# Mutating a nanobody against a minor capsid protein

The target was a minor capsid protein from the Terrabacteria group, possibly a single domain of it: MELDLMESVRSRLKAAGIGNVYARLADAARHDEFTVLSFAAPMRPECFFDMSMDIAARVTVVCLRHSDFEAMADATAAFDALRADPPESANGSYRLTGMDISLPSPVTWDESGRLAWAFDMNLTIERKDA

The starting nanobody, numbered sequentially along the chain rather than by an antibody scheme: QVQLQESGGGLVQPGGSLRLSCAASGRTFSIFEASWFRQAPGKEREFVAVAEIFDGTTFYADSVQGRFTVSRDDAKNTVYLQMNSLKPEDTAVYYCAIYAELSRRSFGRYWGQGTQVTVSS

Modelled complex:
Amino acid sequence: MELDLMESVRSRLKAAGIGNVYARLADAARHDEFTVLSFAAPMRPECFFDMSMDIAARVTVVCLRHSDFEAMADATAAFDALRADPPESANGSYRLTGMDISLPSPVTWDESGRLAWAFDMNLTIERKDA
Amino acid sequence: QVQLQESGGGLVQPGGSLRLSCAASGRTFSIFEASWFRQAPGKEREFVAVAEIFDGTTFYADSVQGRFTVSRDDAKNTVYLQMNSLKPEDTAVYYCAIYAELSRRSFGRYWGQGTQVTVSS
């Protein structure tokens, strides 16, 4: 059973009216504006080593818009949506056992110095093989 | 800060194979994706393949699906592109790229210098 965490996040953002949400920068960067979702392992991959039921993961949400105000507004809307409706699995591939979500803040995008707005979701999930 | 070095390009006959390598060095907080792009003379750079680092999910352009495979060696900080059943249309400079968080709240896509692949009789 395929882990659907990224799709669960995307669906909440879509329901909140946030468009152009991509789970890969390779898809998103064909556009001048986008919201990109990224999984990041903790700084040390061994946090996922073993056959334990719990996985710690970080999902980073980055909103890049032509307007800094629009980037902030969309990041705030995304933050509010995910706080209100945490991304539980739709296909039963995991159970969400913990979530800590950071406030949106400005970030620097590549060497251009463009501003984007981003926040992190620090998740604990129990992988299921239903 | 992050440096990418491609290698493995060259001249090959149609139907042949090549394996490209991309070695990454430098400091990052997180690497989210490793990807390959290519640019043929007179054309725009186009997507070839991507691997997501956390779960290993891969995605390929339609034109290379089933012929190219992306893989990685975490111990060497290296990403590979195995190219099989090569066609003259695959002739291009191939670039690797990573999407990474370099420092607190600094994000970007970083490119290598490219390696030439020529498929010709």

All structures and binding effects described here were predicted by computation, and none was measured.

1. The first trial made the mutation S30T in the binder's CDR1. There was reason to expect that it made binding stronger. Ser30 had formed a hydrogen bond with the target's Arg58, whereas Thr30 bonded to the backbone of the target's Ala40 and packed against that residue. Threonine keeps the hydroxyl and adds a methyl group, which may have suited this small nonpolar neighbour. Elsewhere, the binder's Asp55 came to rest on the target's Phe39, and its Glu101 lost a salt bridge to Arg58. The variant became the parent sequence, the one on which further mutations were made.

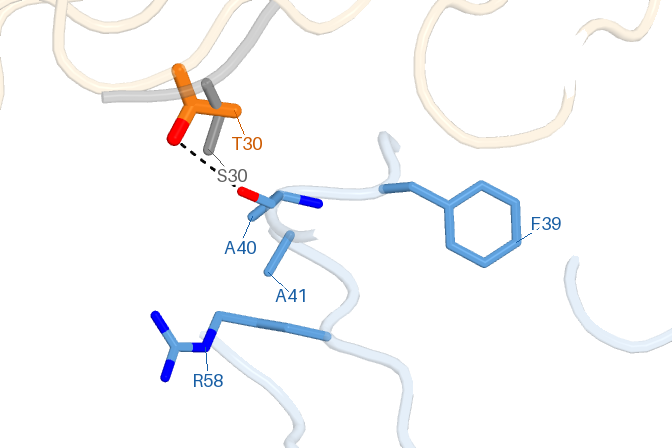
S30T beside the target's Phe39, Ala40, Ala41 and Arg58, with the old side chain in gray, the new one in orange and target residues in blue. The close-ups each come from a single predicted structure, whose polar contacts are dashed; the text follows the consensus of the predictions, so the two can differ.

2. The next mutation was R109D, in CDR3. Judged against the parent sequence, the variant's predicted hold on the target was far looser. The binder's Arg109 had lain against the target's Leu25, but with Asp109 no reliable binding pose emerged. The long arginine stem offers a nonpolar surface, and a short, negatively charged side chain was probably a poor substitute next to a leucine. The parent sequence was kept.

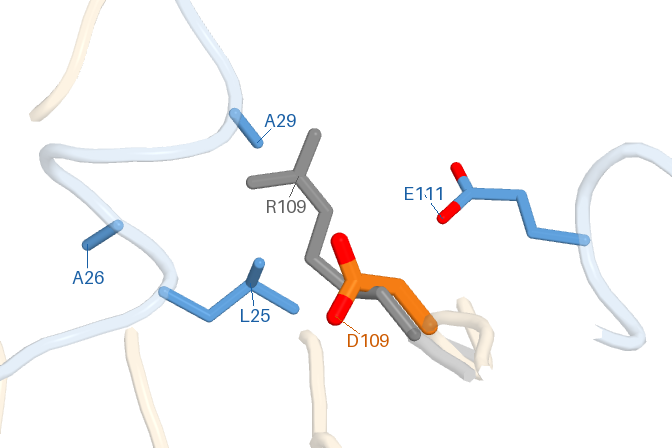
R109D, overlaid on the parent's pose, with the target's Leu25, Ala26, Ala29 and Glu111.

3. This trial paired T57R in CDR2 with Y99F in CDR3. In silico, affinity improved over the parent sequence. The binder's Tyr99 had packed against the target's Leu25, Val36 and Trp109, and Phe99, which lacks the hydroxyl, kept these partners and added Ser38. Thr57 had made no lasting contact, and Arg57 only grazed the target's Glu2. The binder's Glu52 picked up a salt bridge with the target's Arg24, while Thr30 and Phe32 lost their packing on the target's Ala40 and Phe39, respectively. Neither mutation could be credited alone, and both were carried forward.

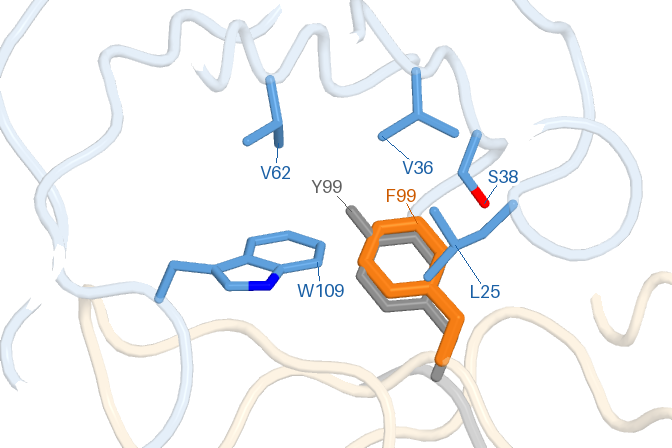
Y99F among the target's Leu25, Val36, Ser38, Val62 and Trp109.

4. The binder next carried F32V, F54M, F99M and R105Q, spread over all three CDRs. It was predicted to underperform the parent sequence by a wide margin, and it could not be placed on the target with confidence. In the parent, Phe32 had covered the target's Ser38 and Ala40, Phe54 the stretch from Phe39 to Pro42, and Phe99 the patch around Leu25 and Val36. Arg105 had leaned on the target's Val107. Removing so many flat rings at once plausibly cost too much packing, although no single mutation could be blamed. All were discarded.

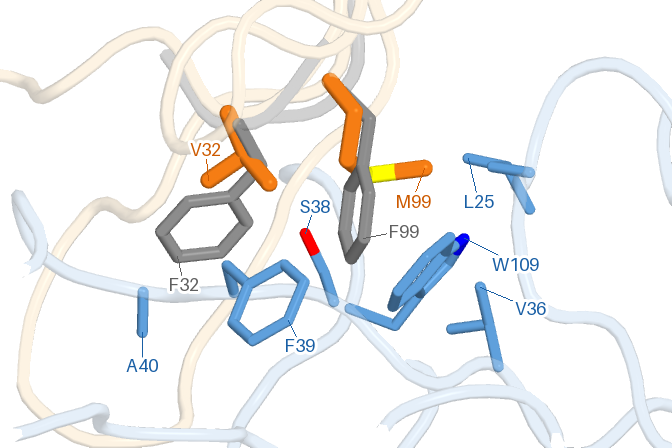
F99M and F32V, overlaid on the parent's pose, with the target's Leu25, Val36, Ser38, Phe39, Ala40 and Trp109.

5. The mutation R105Y was made in CDR3. Per the model, binding moved downward relative to the parent sequence. Tyr105 preserved the hydrogen bonding from the binder's main chain to the target's Thr108, as might be expected of bonds that need no particular side chain. However, it lost the packing that Arg105 had made on the target's Val107, while the binder's Phe32 regained contact with the target's Phe39. A rigid ring may have fitted along this strand less well than a flexible arginine. The parent sequence stayed unchanged.

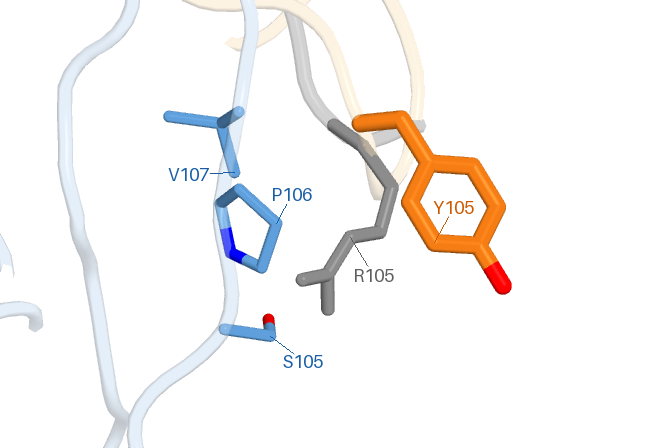
R105Y beside the target's Ser105, Pro106 and Val107.

6. This trial introduced R109L in CDR3. There was reason to expect much weaker binding. The binder's Arg109 had by now been resting on the target's Leu25 and Ala29, and the leucine variant found no dependable pose. Leucine would seem a natural partner for those nonpolar helix residues, so the contacts did not explain the result. The mutation was not adopted here.

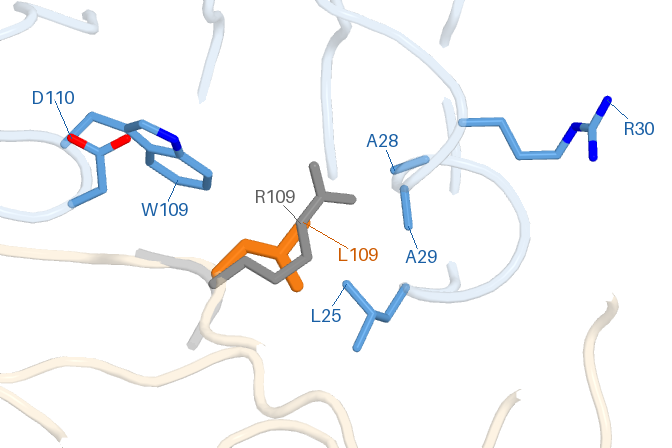
R109L with the target's Leu25, Ala28, Ala29, Arg30, Trp109 and Asp110.

7. The mutations F99H, R105K, S106N and Y110G were made together in CDR3. Against the parent sequence, the variant's modelled grip was far looser, and its position on the target was uncertain. Histidine put a smaller, polar ring where Phe99 had met the target's Leu25, Val36 and Trp109. The other mutations altered Arg105, which had packed on the target's Val107, Ser106, which had hydrogen-bonded to Thr108, and Tyr110, which had brushed Asp110. Polarity in a greasy patch and a more flexible loop were both possible causes. None of these mutations was kept.

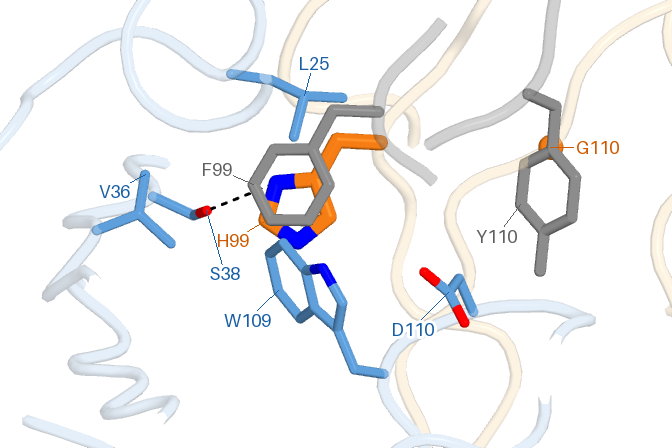
F99H and Y110G near the target's Leu25, Val36, Ser38, Trp109 and Asp110.

8. The mutation F32W was made in CDR1. In silico, affinity declined sharply relative to the parent sequence. The binder's Phe32 had lain over the target's Ser38 and Ala40, and the tryptophan variant gave no trustworthy complex. The larger double ring may have been too bulky to fit against this part of the target. The parent sequence was retained.

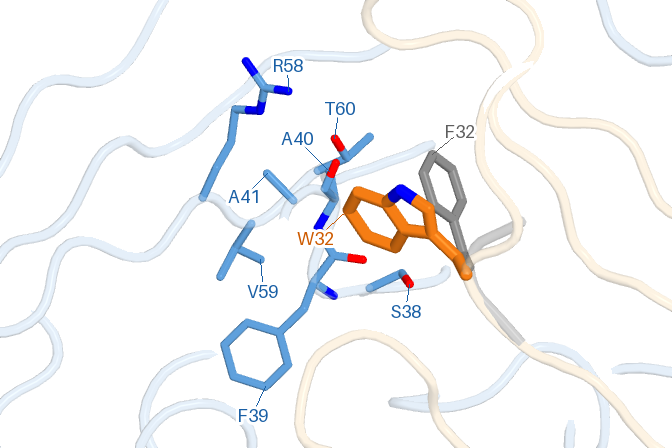
F32W, overlaid on the parent's pose, with the target's Ser38 to Ala41 and Arg58 to Thr60.

9. This binder carried I31L and F32L in CDR1, D55S in CDR2 and R109L in CDR3. It was predicted to outperform the parent sequence. Leu109 packed on the target's Leu25 and Ala29, and Ser55 on Phe39, as their predecessors had done. Leu32 touched the target's Ser38 to Ala40 only lightly, and position 31 still made no steady contact. The binder's Arg27 gained a salt bridge with the target's Glu111, against which Leu102 also packed. Less favorably, the binder's Arg104 approached the like-charged Arg58 of the target, and Arg105 left Val107. Since R109L alone had fared badly in trial 6, its effect evidently depended on the accompanying mutations. The whole set entered the parent sequence.

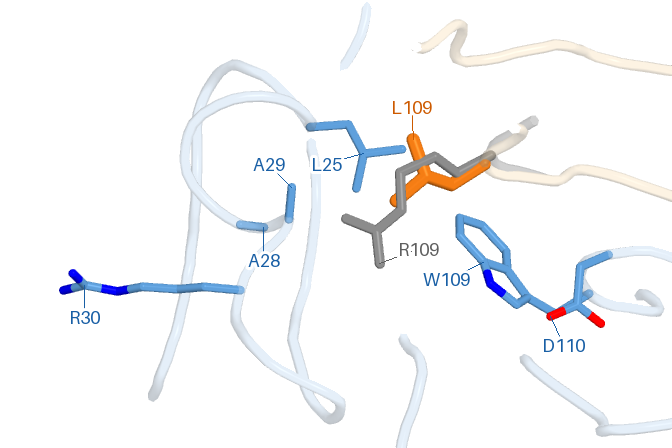
R109L with the target's Leu25, Ala28, Ala29, Arg30, Trp109 and Asp110.

10. This trial combined F54Y in CDR2 with G108R in CDR3. Per the model, binding moved steeply downward, and no convincing pose remained. The binder's Phe54 had packed along the target's Phe39, Ala40, Ala41 and Pro42, a nonpolar surface that might not welcome a hydroxyl. Gly108 had just skimmed the target's Trp109 and Asp110, where a long side chain might not fit. The trial could not separate these possibilities, and both mutations were dropped.

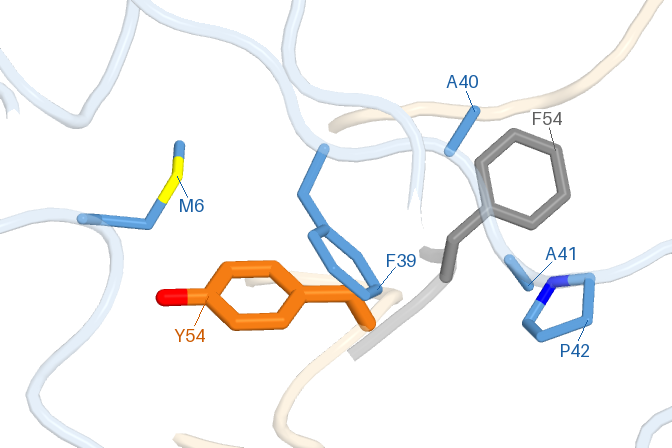
F54Y beside the target's Met6 and Phe39 to Pro42.

11. The mutation G108R was then made alone. There was reason to expect that it made binding far weaker, again without a reliable pose. The binder's Gly108 had made only slight contact, but it followed Phe107, whose backbone paired with the target's Thr108 and Asp110. Glycine may have supplied the tight fit or backbone shape needed there, outweighing any attraction between arginine and the target's nearby acids. G108R was thus enough to account for trial 10, leaving the effect of F54Y unknown. The parent sequence stood.

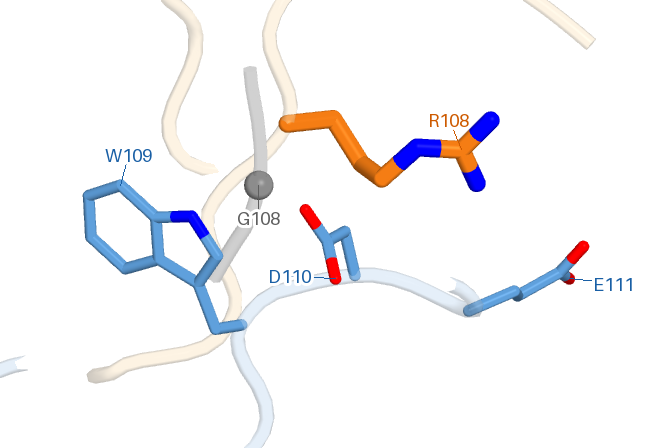
G108R beside the target's Trp109, Asp110 and Glu111.

12. The mutations were S35D in CDR1, F54A in CDR2, and R105N and Y110D in CDR3. The variant's computed hold was much looser than that of the parent sequence, with no well-defined complex. Alanine removed the ring that had covered the target's Phe39 to Pro42, and asparagine replaced an arginine that had hydrogen-bonded to the target's Ser105. The new aspartates stood where the binder's Ser35 had grazed the target's Ala26, and where Tyr110 had grazed the acidic Asp110 and Glu111. Lost packing, a buried charge or repulsion could each have contributed. The set was rejected.

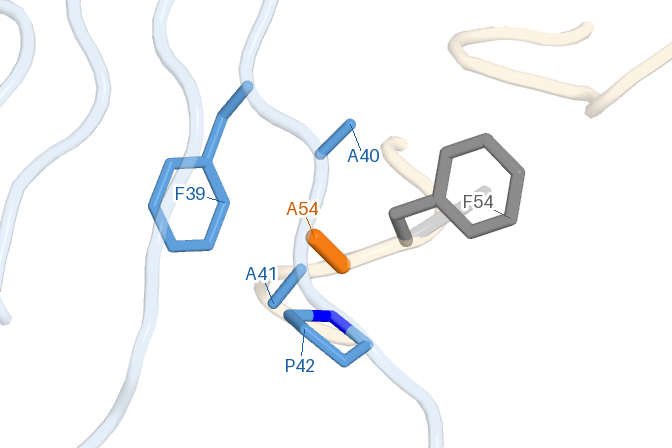
F54A beside the target's Phe39, Ala40, Ala41 and Pro42.

13. This trial made T28S in CDR1 and F99Y, E101Q and S106K in CDR3. In silico, affinity rose above that of the parent sequence. The binder's Lys106 traded the serine's hydrogen bond with the target's Thr108 for a salt bridge with Glu111, which lost its contacts with the binder's Arg27 and Leu102. The binder's Arg104 no longer sat close to the target's Arg58. Tyr99 had the same packing partners as Phe99, suggesting that the ring mattered more than the hydroxyl, and positions 28 and 101 made no steady contact before or after. Better charge pairing was a plausible, though unisolated, cause. All these mutations were carried forward.

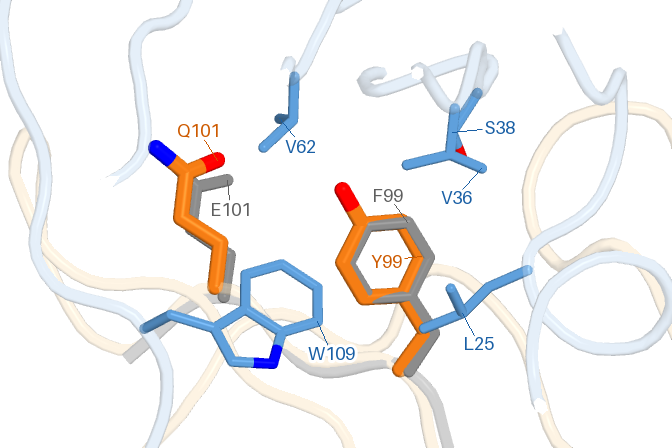
F99Y and E101Q near the target's Leu25, Val36, Ser38, Val62 and Trp109.

14. The binder next carried R57Y and F59E, both in CDR2. It was predicted to fall far short of the parent sequence. Tyr57 removed a positive charge from beside the target's Arg24 but made no stable contact, and Glu59 formed a salt bridge with Arg24 in place of the packing by Phe59. Meanwhile, the binder's Glu52 lost its own salt bridge and packing with Arg24, and Leu32 came away from the target's Ala40. The new ion pair thus seemed to displace an existing one while sacrificing an aromatic contact. Neither mutation was kept.

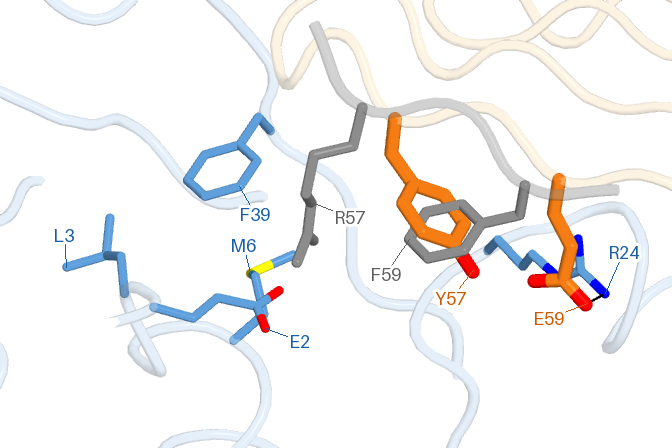
R57Y and F59E with the target's Glu2, Leu3, Met6, Arg24 and Phe39.

15. The mutation E33M was made in CDR1. Per the model, binding dropped far below that of the parent sequence, and no credible pose was found. The binder's Glu33 had packed against the target's Arg24 and Leu25 and hydrogen-bonded to the backbone of Leu25 and Ala26. A carboxylate is well suited to the free backbone NH groups at the start of a helix. Methionine has a similar length but cannot bond in this way, which probably explained the loss. Glu33 was retained.

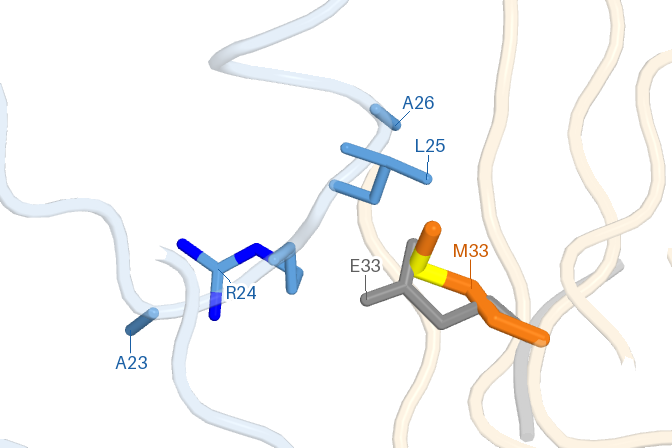
E33M, overlaid on the parent's pose, with the target's Ala23, Arg24, Leu25 and Ala26.

16. This trial joined F54W and S55N in CDR2 with R105Y and F107L in CDR3. There was reason to expect far weaker binding. The binder's Leu107 kept the backbone pairing and the packing on the target's Val107 and Trp109, but did not reach Thr60 and Val62 as Phe107 had. Trp54 stayed on the target's Phe39 and shifted from Ala40, Ala41 and Pro42 to Met6 and Met43. Asn55 lost contact with Phe39, and Tyr105 kept only part of the bonding to the target's Thr108. The binder's Tyr110 gained packing on the target's Glu111, and its Arg57 moved away from Arg24, but these changes apparently did not offset the poorer fit. The parent sequence was unchanged.

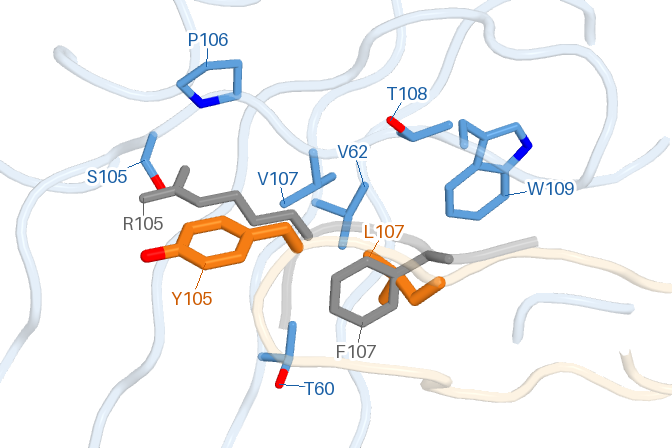
F107L and R105Y with the target's Thr60, Val62 and Ser105 to Trp109.

The best design overall came from trial 13. It carried T28S, S30T, I31L, F32L, D55S, T57R, E101Q, S106K and R109L, with position 99 restored to tyrosine. Its interface was modelled with confidence, and it was predicted to bind far better than the starting nanobody.

The final sequence: QVQLQESGGGLVQPGGSLRLSCAASGRSFTLLEASWFRQAPGKEREFVAVAEIFSGRTFYADSVQGRFTVSRDDAKNTVYLQMNSLKPEDTAVYYCAIYAQLSRRKFGLYWGQGTQVTVSS

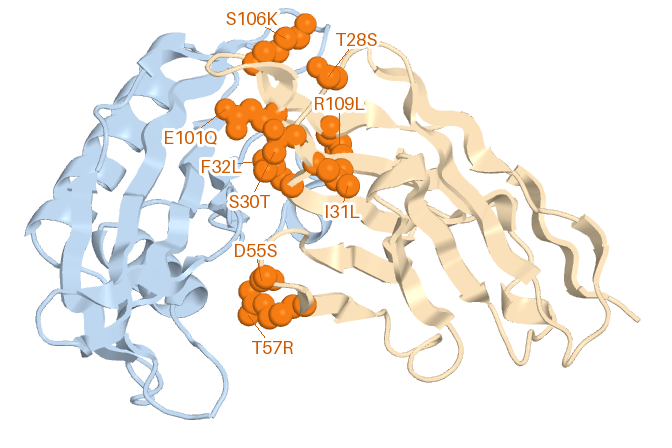
The whole final complex, with the target in pale blue, the binder in pale orange and the side chains that differ from the start as orange spheres.

The predictions favored a binder that combined aromatic packing with well-placed hydrogen bonds. In CDR3, this meant phenylalanine or tyrosine at 99 against the target's Leu25, Val36 and Trp109, and Phe107 reaching to Thr60 and Val62. The backbone at binder positions 105 and 107 paired with the target around Thr108, with arginine preferred to tyrosine at 105, and Lys106 met the target's Glu111. In the best design, the binder's Glu33 bonded to the backbone of the target's Leu25 and Ala26, while its Phe37, Phe47 and Val50 surrounded Ala26. The binder's Glu52 and Phe59 held the target's Arg24, and its Phe54 covered Phe39 to Pro42.

The predictions argued against tryptophan at binder position 32, methionine in place of Glu33, arginine in place of Gly108 and aspartate at 109, each of which was very costly alone. Leucine at 109 was favored only in the company of other mutations. Combinations that stripped away the binder's aromatic rings also fared poorly, even when they offered a new salt bridge.